# Fitting a nanobody to a Pantoea plasmid stabilization protein

A surface that mixes hydrophobic side chains with acidic ones poses a chemical problem: a binder must cover the greasy parts without stranding the charges away from water. This site, on a plasmid stabilization system protein from an unclassified Pantoea, is such a surface. All structures and outcomes here are computed rather than measured, with each effect drawn from a comparison of predicted interfaces.

Target: MHKISRQALKDINLLYNRFLSQFCPDQARKILKEIEECIDLISCFPETGKDCCHLMKGLRQYSYRGCVFYYRLHKKHVYIIRMLDGESEHNLSGKSEQ

Starting nanobody: QVQLQESGGGLVQAGGSLRLTCALSERISSSWVLGWFRQPPGKEREFVASLRLSDGRRHYTDSVKGRFTISRDNAENTLYLQMNSLKTEDTAVYYCAAKDTDPGSPLYGETYWGQGTQVTVSS

Predicted starting complex, target first:
């Protein structure tokens, strides 16, 4: 069982919209399905992610296709805190004003 | 409760293949998820592959996609990992894992682990 934070939902929506604008609708739907599958995997196997206690106690992370899921395991529940596109630097940075 | 035993590890040259086997001590239902993890020398255990029995969905970490295949033989109650095109970076102790996702099961909530099998890929 899992819960998704309000900020993680915003993260997912922003990533989906970015993929929609930079690729085709089929690719955007495909990445959203892969995000859903990753969340399901993390919920079933919280051990999937690496320990990130250096950032926050109990935090774990899982990277897939340039997306990084940050989550915590509390008792038997997974809390998805963020889903960041931290590894796709040029997809976002190319829009900065200069 | 559910015991898992890996086998099939060993020493292999880069480019070679190995097939890992995981025997489960108890029959499991379609509510279970099965997986393979690995622990490289000096590193934390990391995810490799999973198989959800309810719908057959498979997931692979990026570094093994296209080279590794997770599969199962329901009749033999056995999980496999076929590892092709092995690289020195694949050197690790490999663990099988199993978890019942049905909240109504007496086995729910715990991940069951094997003891591990060493895979060493030489250049």

Numbering is sequential along each chain, not by an antibody scheme. Target residues are labelled as such, and all others belong to the binder. The starting nanobody serves as the current lead at the outset.

1. V33N/G35S/S50A changes Val33 in CDR1, Gly35 nearby and Ser50 in CDR2. Val33 rests on target Cys44 and Phe45, Ser50 meets the same ring, and Gly35 grazes it. The predicted complex is about as tight as the current lead's, so the lead stays. Asn33 keeps valine's contacts and Ser35 meets the ring, but Ala50 leaves it, so gains and losses may cancel.

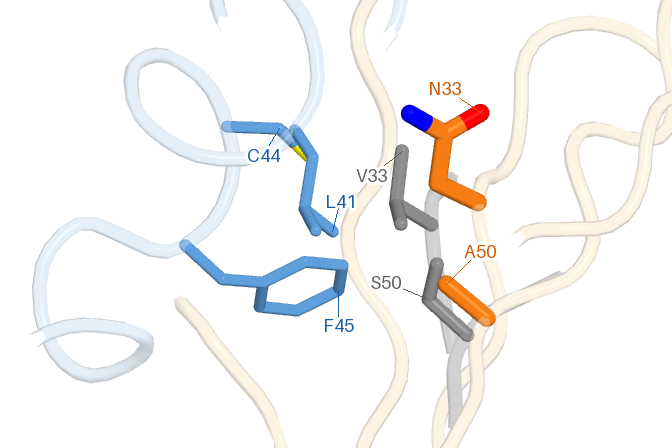
V33N and S50A beside target Leu41, Cys44 and Phe45, with old side chains gray, new ones orange and target residues blue. Here and below, any dashes link polar atoms that lie close in one sampled model; some don't hold up in repeat predictions, and the text doesn't count them.

2. R52K/G109A replaces Arg52 in CDR2, salt-bridged to target Asp40, and Gly109 in CDR3, which brushes target Lys76. When these substitutions are introduced, the modelled complex is essentially no different, and neither is kept. Lys52 preserves the bridge and touches target Cys44, suggesting that either cation can serve.

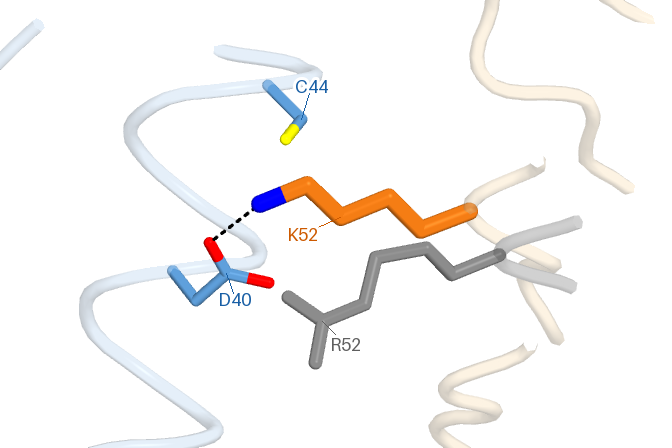
R52K with target Asp40 and Cys44.

3. G35A/S50R/R57H alters two neighbours of target Phe45, plus Arg57 in CDR2, which pairs with target Glu37. This binder is predicted to grip about the same, leaving the lead unchanged. Arg50 bridges target Glu37 and Asp40, but His57 forms no salt bridge and some packing disappears elsewhere. Moving the charge apparently amounts to an even trade.

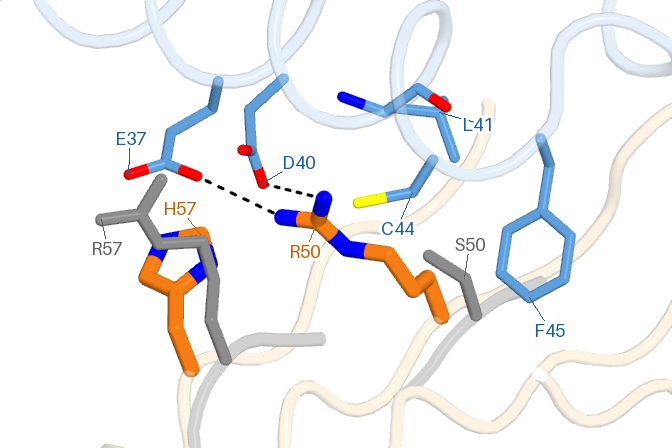
S50R and R57H with target Glu37, Asp40, Leu41, Cys44 and Phe45.

4. V33D/T101P/G109K changes Val33 and CDR3's Thr101, both against target Cys44, along with the peripheral Gly109. Predicted engagement wanes, and the variant is dropped. Asp33 retains valine's contacts, while Pro101 and Lys109 make no lasting ones. A carboxylate against target Phase45 may be costly to desolvate, though the lost packing at 101 could also matter.

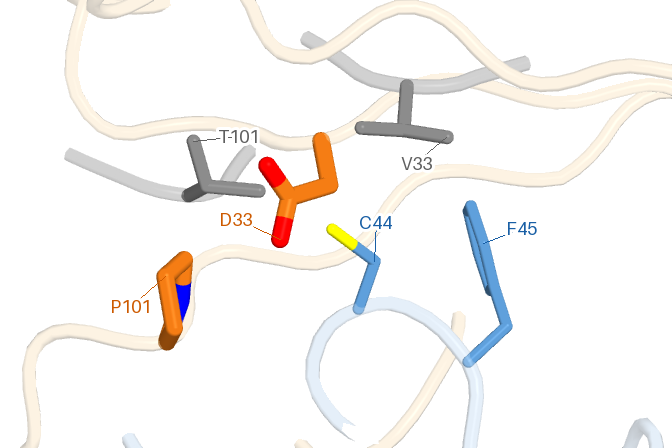
V33D and T101P with target Cys44 and Phe45.

5. G35N/R52Y/G109A replaces the glycines skimming target Phe45 and Lys76, and the arginine paired with target Asp40. Computed binding is severely impaired, so the lead stands. No reliable pose emerges, leaving no contacts to explain why. G109A is tolerated in variant 2, which casts suspicion on Asn35, Tyr52 or the combination.

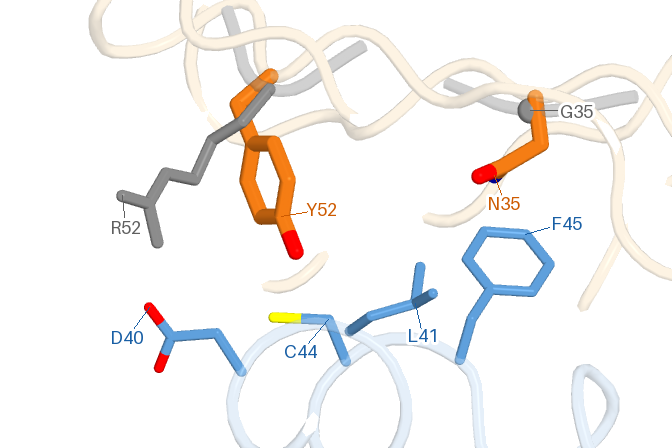
R52Y and G35N with target Asp40, Leu41, Cys44 and Phe45.

6. R52N/T101I/G109V changes the residues meeting target Asp40, Cys44 and, faintly, Lys76. The variant is expected to bind about as tightly as the current lead and is not adopted. Asn52 only grazes target Cys44, while Ile101 lies against it. The salt bridge from position 52 seems dispensable in this combination.

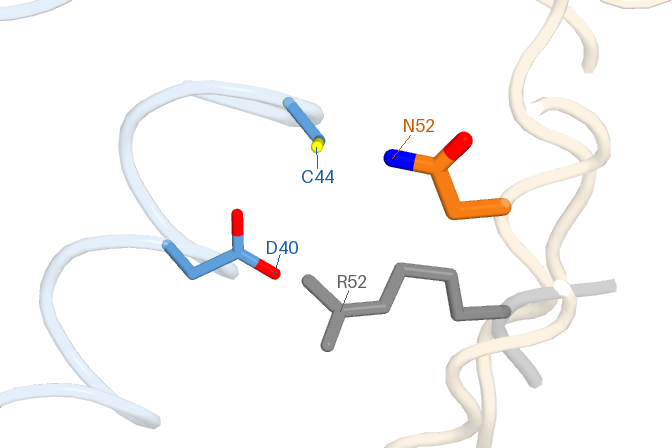
R52N with target Asp40 and Cys44.

7. S54A/R57V replaces Ser54, a CDR2 residue with no stable contact, and Arg57, which sits near both target Glu37 and Lys33. With these introduced, the predicted complex is about as tight, and the lead remains. Neither new residue engages the target. Losing arginine's attraction to the acid may be offset by relieving its repulsion from the lysine.

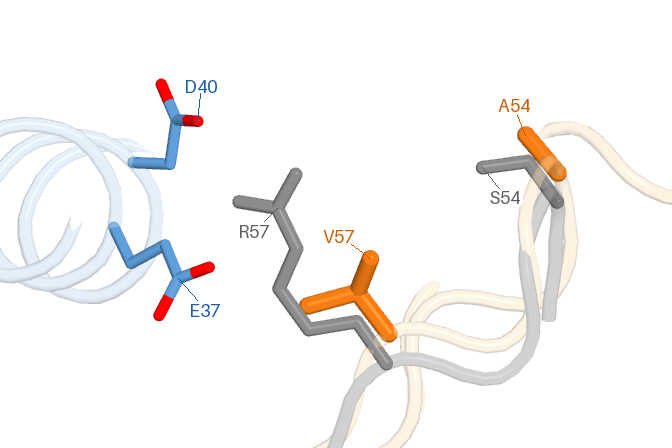
R57V and S54A with target Glu37 and Asp40.

8. S50V/R52L/T101I puts aliphatic side chains where the lead touches target Phe45, Asp40 and Cys44, respectively. This binder grips worse in the prediction and is set aside. Val50 contacts target Leu41 and Phe45, but Leu52 hardly reaches the surface, and framework hydrogen bonds to target Tyr64 and Arg65 vanish. Ile101 is tolerated in variant 6, so the CDR2 pair seems the likelier cause.

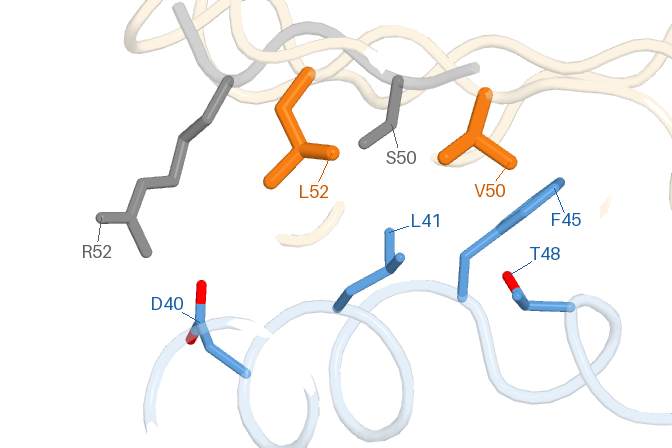
S50V and R52L with target Asp40, Leu41, Phe45 and Thr48.

9. R52W/L107P exchanges Arg52, the partner of target Asp40, and Leu107, a CDR3 residue without a consistent contact. Predicted engagement intensifies, and this becomes the current lead. Trp52 lies across target Asp40 and Cys44, while Pro107 stays off the target. The broad indole may cover the helix well, and proline may restrain its loop, but their effects cannot be separated.

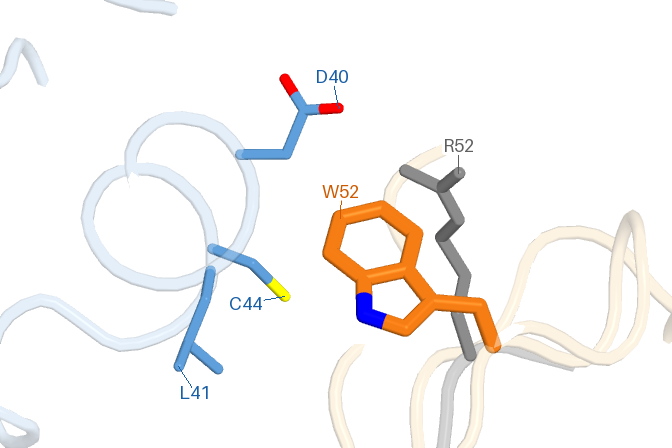
R52W with target Asp40, Leu41 and Cys44.

10. R57Y/H59M replaces Arg57, now paired with target Asp40, and CDR2's His59, which rests on target Leu41 and Tyr64. Modelled binding is impaired, and neither substitution is kept. Tyr57 hydrogen-bonds to target Glu37, and Met59 adds contact with target Cys38. These gains perhaps fail to repay the loss of the salt bridge or of histidine's fit.

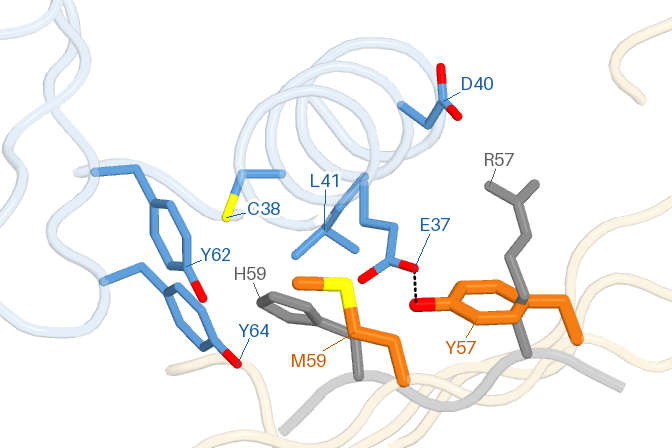
H59M and R57Y with target Glu37, Cys38, Asp40, Leu41, Tyr62 and Tyr64.

11. V33I/Y108S/T111V changes Val33 and CDR3's Thr111, both on target Phase45-facing surfaces, and Tyr108, which skims target Met1 and Lys76. The variant is predicted to bind more tightly and becomes the current lead. Ile33 and Val111 contact target Phe45, Ser108 meets target Leu73, Pro107 reaches target Val78, and Lys99 gains a salt bridge to target Glu47. A smaller residue at 108 may let CDR3 settle closer, though the other substitutions could contribute.

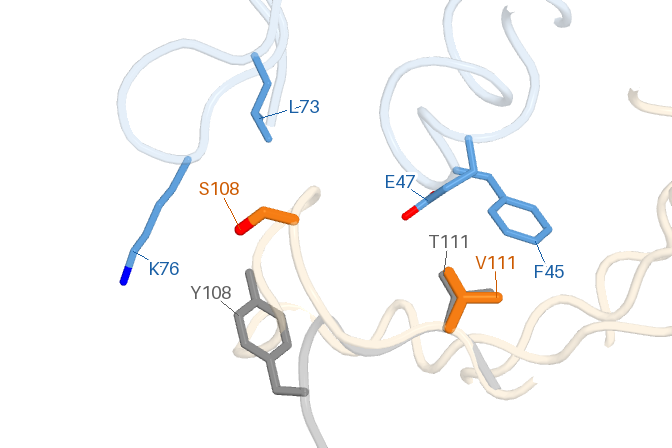
Y108S and T111V with target Phe45, Glu47, Leu73 and Lys76, the old binder overlaid on the new pose.

12. K99T/S108K replaces Lys99, which bonds to target Glu47 and the backbone of target Cys44, and Ser108, which rests on target Leu73. When both are introduced, the computed complex is weaker, so the lead holds. Thr99 still packs but makes neither polar bond, Lys108 merely brushes target Lys76, and Pro107 loses contacts. Threonine lacks lysine's reach and charge, and a long side chain at 108 may unseat the loop.

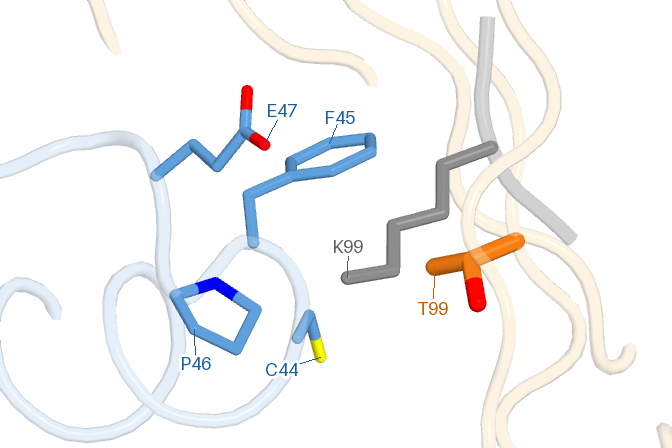
K99T with target Cys44, Phe45, Pro46 and Glu47.

13. I33V/R58T/P107S alters Ile33 on target Phe45, the noncontacting Arg58 in CDR2, and Pro107 on target Lys76, His77 and Val78. This binder's predicted grip is far worse, and it is discarded. Ser107 and Thr58 find no stable partner, and Lys99 loses its salt bridge. Since Val33 serves in earlier leads, losing proline's packing and rigidity is a plausible cause, although it is not isolated.

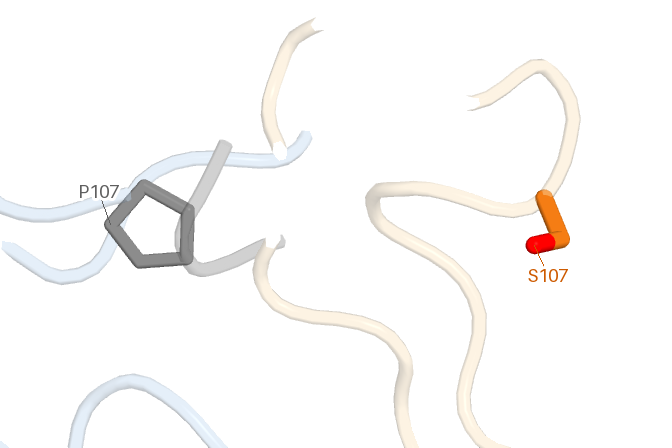
P107S with the old binder overlaid on the new pose and no target residue near enough to draw.

14. D55R/R57A/T101V changes Asp55 in CDR2, which has no regular contact, Arg57, paired with target Asp40, and Thr101 on target Cys44. Modelled engagement intensifies, making this the current lead. Arg55 takes over the salt bridge and also packs against target Asp40, Ala57 sits free, and Val101 keeps threonine's contact. Replacing an acid near an acidic helix probably helps, as may a fully nonpolar side chain against cysteine.

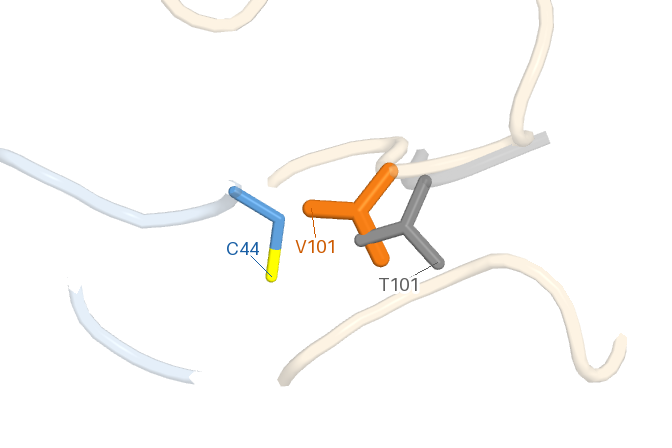
T101V with target Cys44.

15. I33L/R55Q replaces Ile33 on target Phe45 and Arg55 on target Asp40. Predicted binding is impaired, and the lead is retained. Leu33 touches target Leu41 as well as the ring, but Gln55 no longer engages. The missing salt bridge is the simplest explanation, though leucine's different branching may contribute.

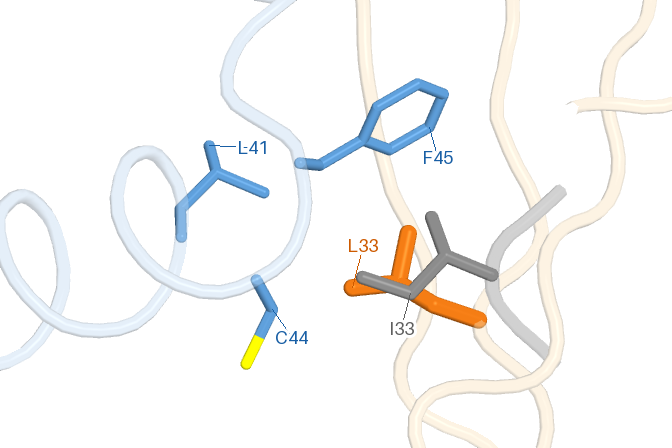
I33L with target Leu41, Cys44 and Phe45.

16. S31N/A57V changes Ser31 in CDR1 and Ala57, neither in sustained contact with the target. The predicted complex is about as tight as the current lead's, and the variant is not kept. Asn31 remains unengaged and Val57 just grazes target Glu37, so both probably lie too far out to matter much.

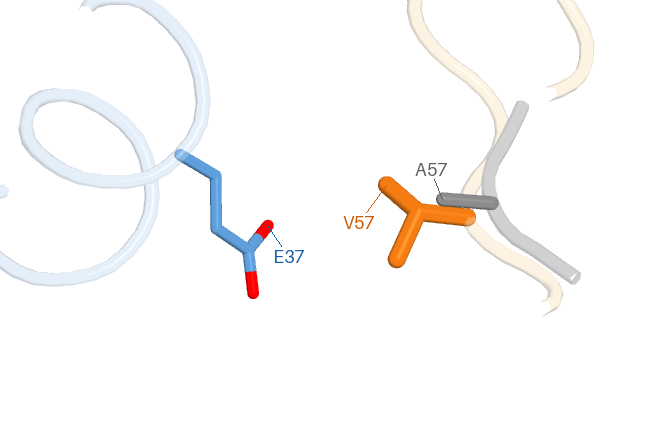
A57V with target Glu37.

The best design is variant 14, predicted to bind far better than the start. It carries V33I/R52W/D55R/R57A/T101V/L107P/Y108S/T111V.

Final sequence: QVQLQESGGGLVQAGGSLRLTCALSERISSSWILGWFRQPPGKEREFVASLWLSRGARHYTDSVKGRFTISRDNAENTLYLQMNSLKTEDTAVYYCAAKDVDPGSPPSGEVYWGQGTQVTVSS

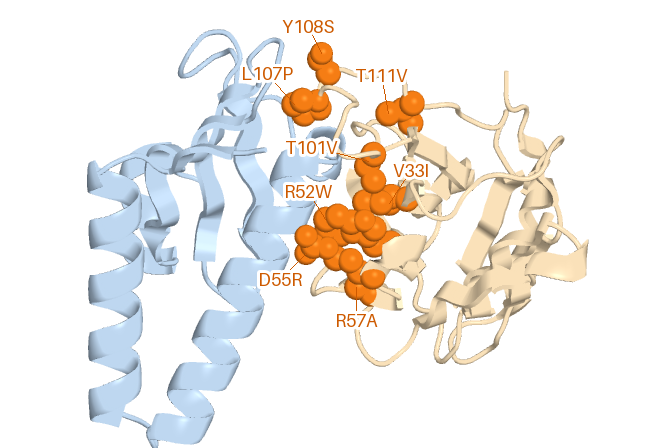
The whole final complex, with the target pale blue, the binder pale orange and side chains that differ from the start as orange spheres.

What does this target want? Because substitutions come in groups, each preference is an inference. The predictions favor nonpolar cover at the centre: Ile33 and framework Phe37 on target Phe45, with Trp52 and Val101 on target Cys44. They favor long cations for the flanking acids, Arg55 for target Asp40 and Lys99 for target Glu47. In CDR3, rigid Pro107 and small Ser108 suit the target stretch from Leu73 to Val78, while the retained Phe47, His59, Asp62 and Lys65 supply packing and hydrogen bonds around target Tyr62 and Tyr64.

The predictions disfavor combinations that put an acid at 33, asparagine at 35, leucine or tyrosine at 52, or methionine at 59. They also disfavor giving up Pro107, Lys99 or the arginine paired with target Asp40 once Trp52 is in place, unless, as at 55, another arginine takes over that pairing.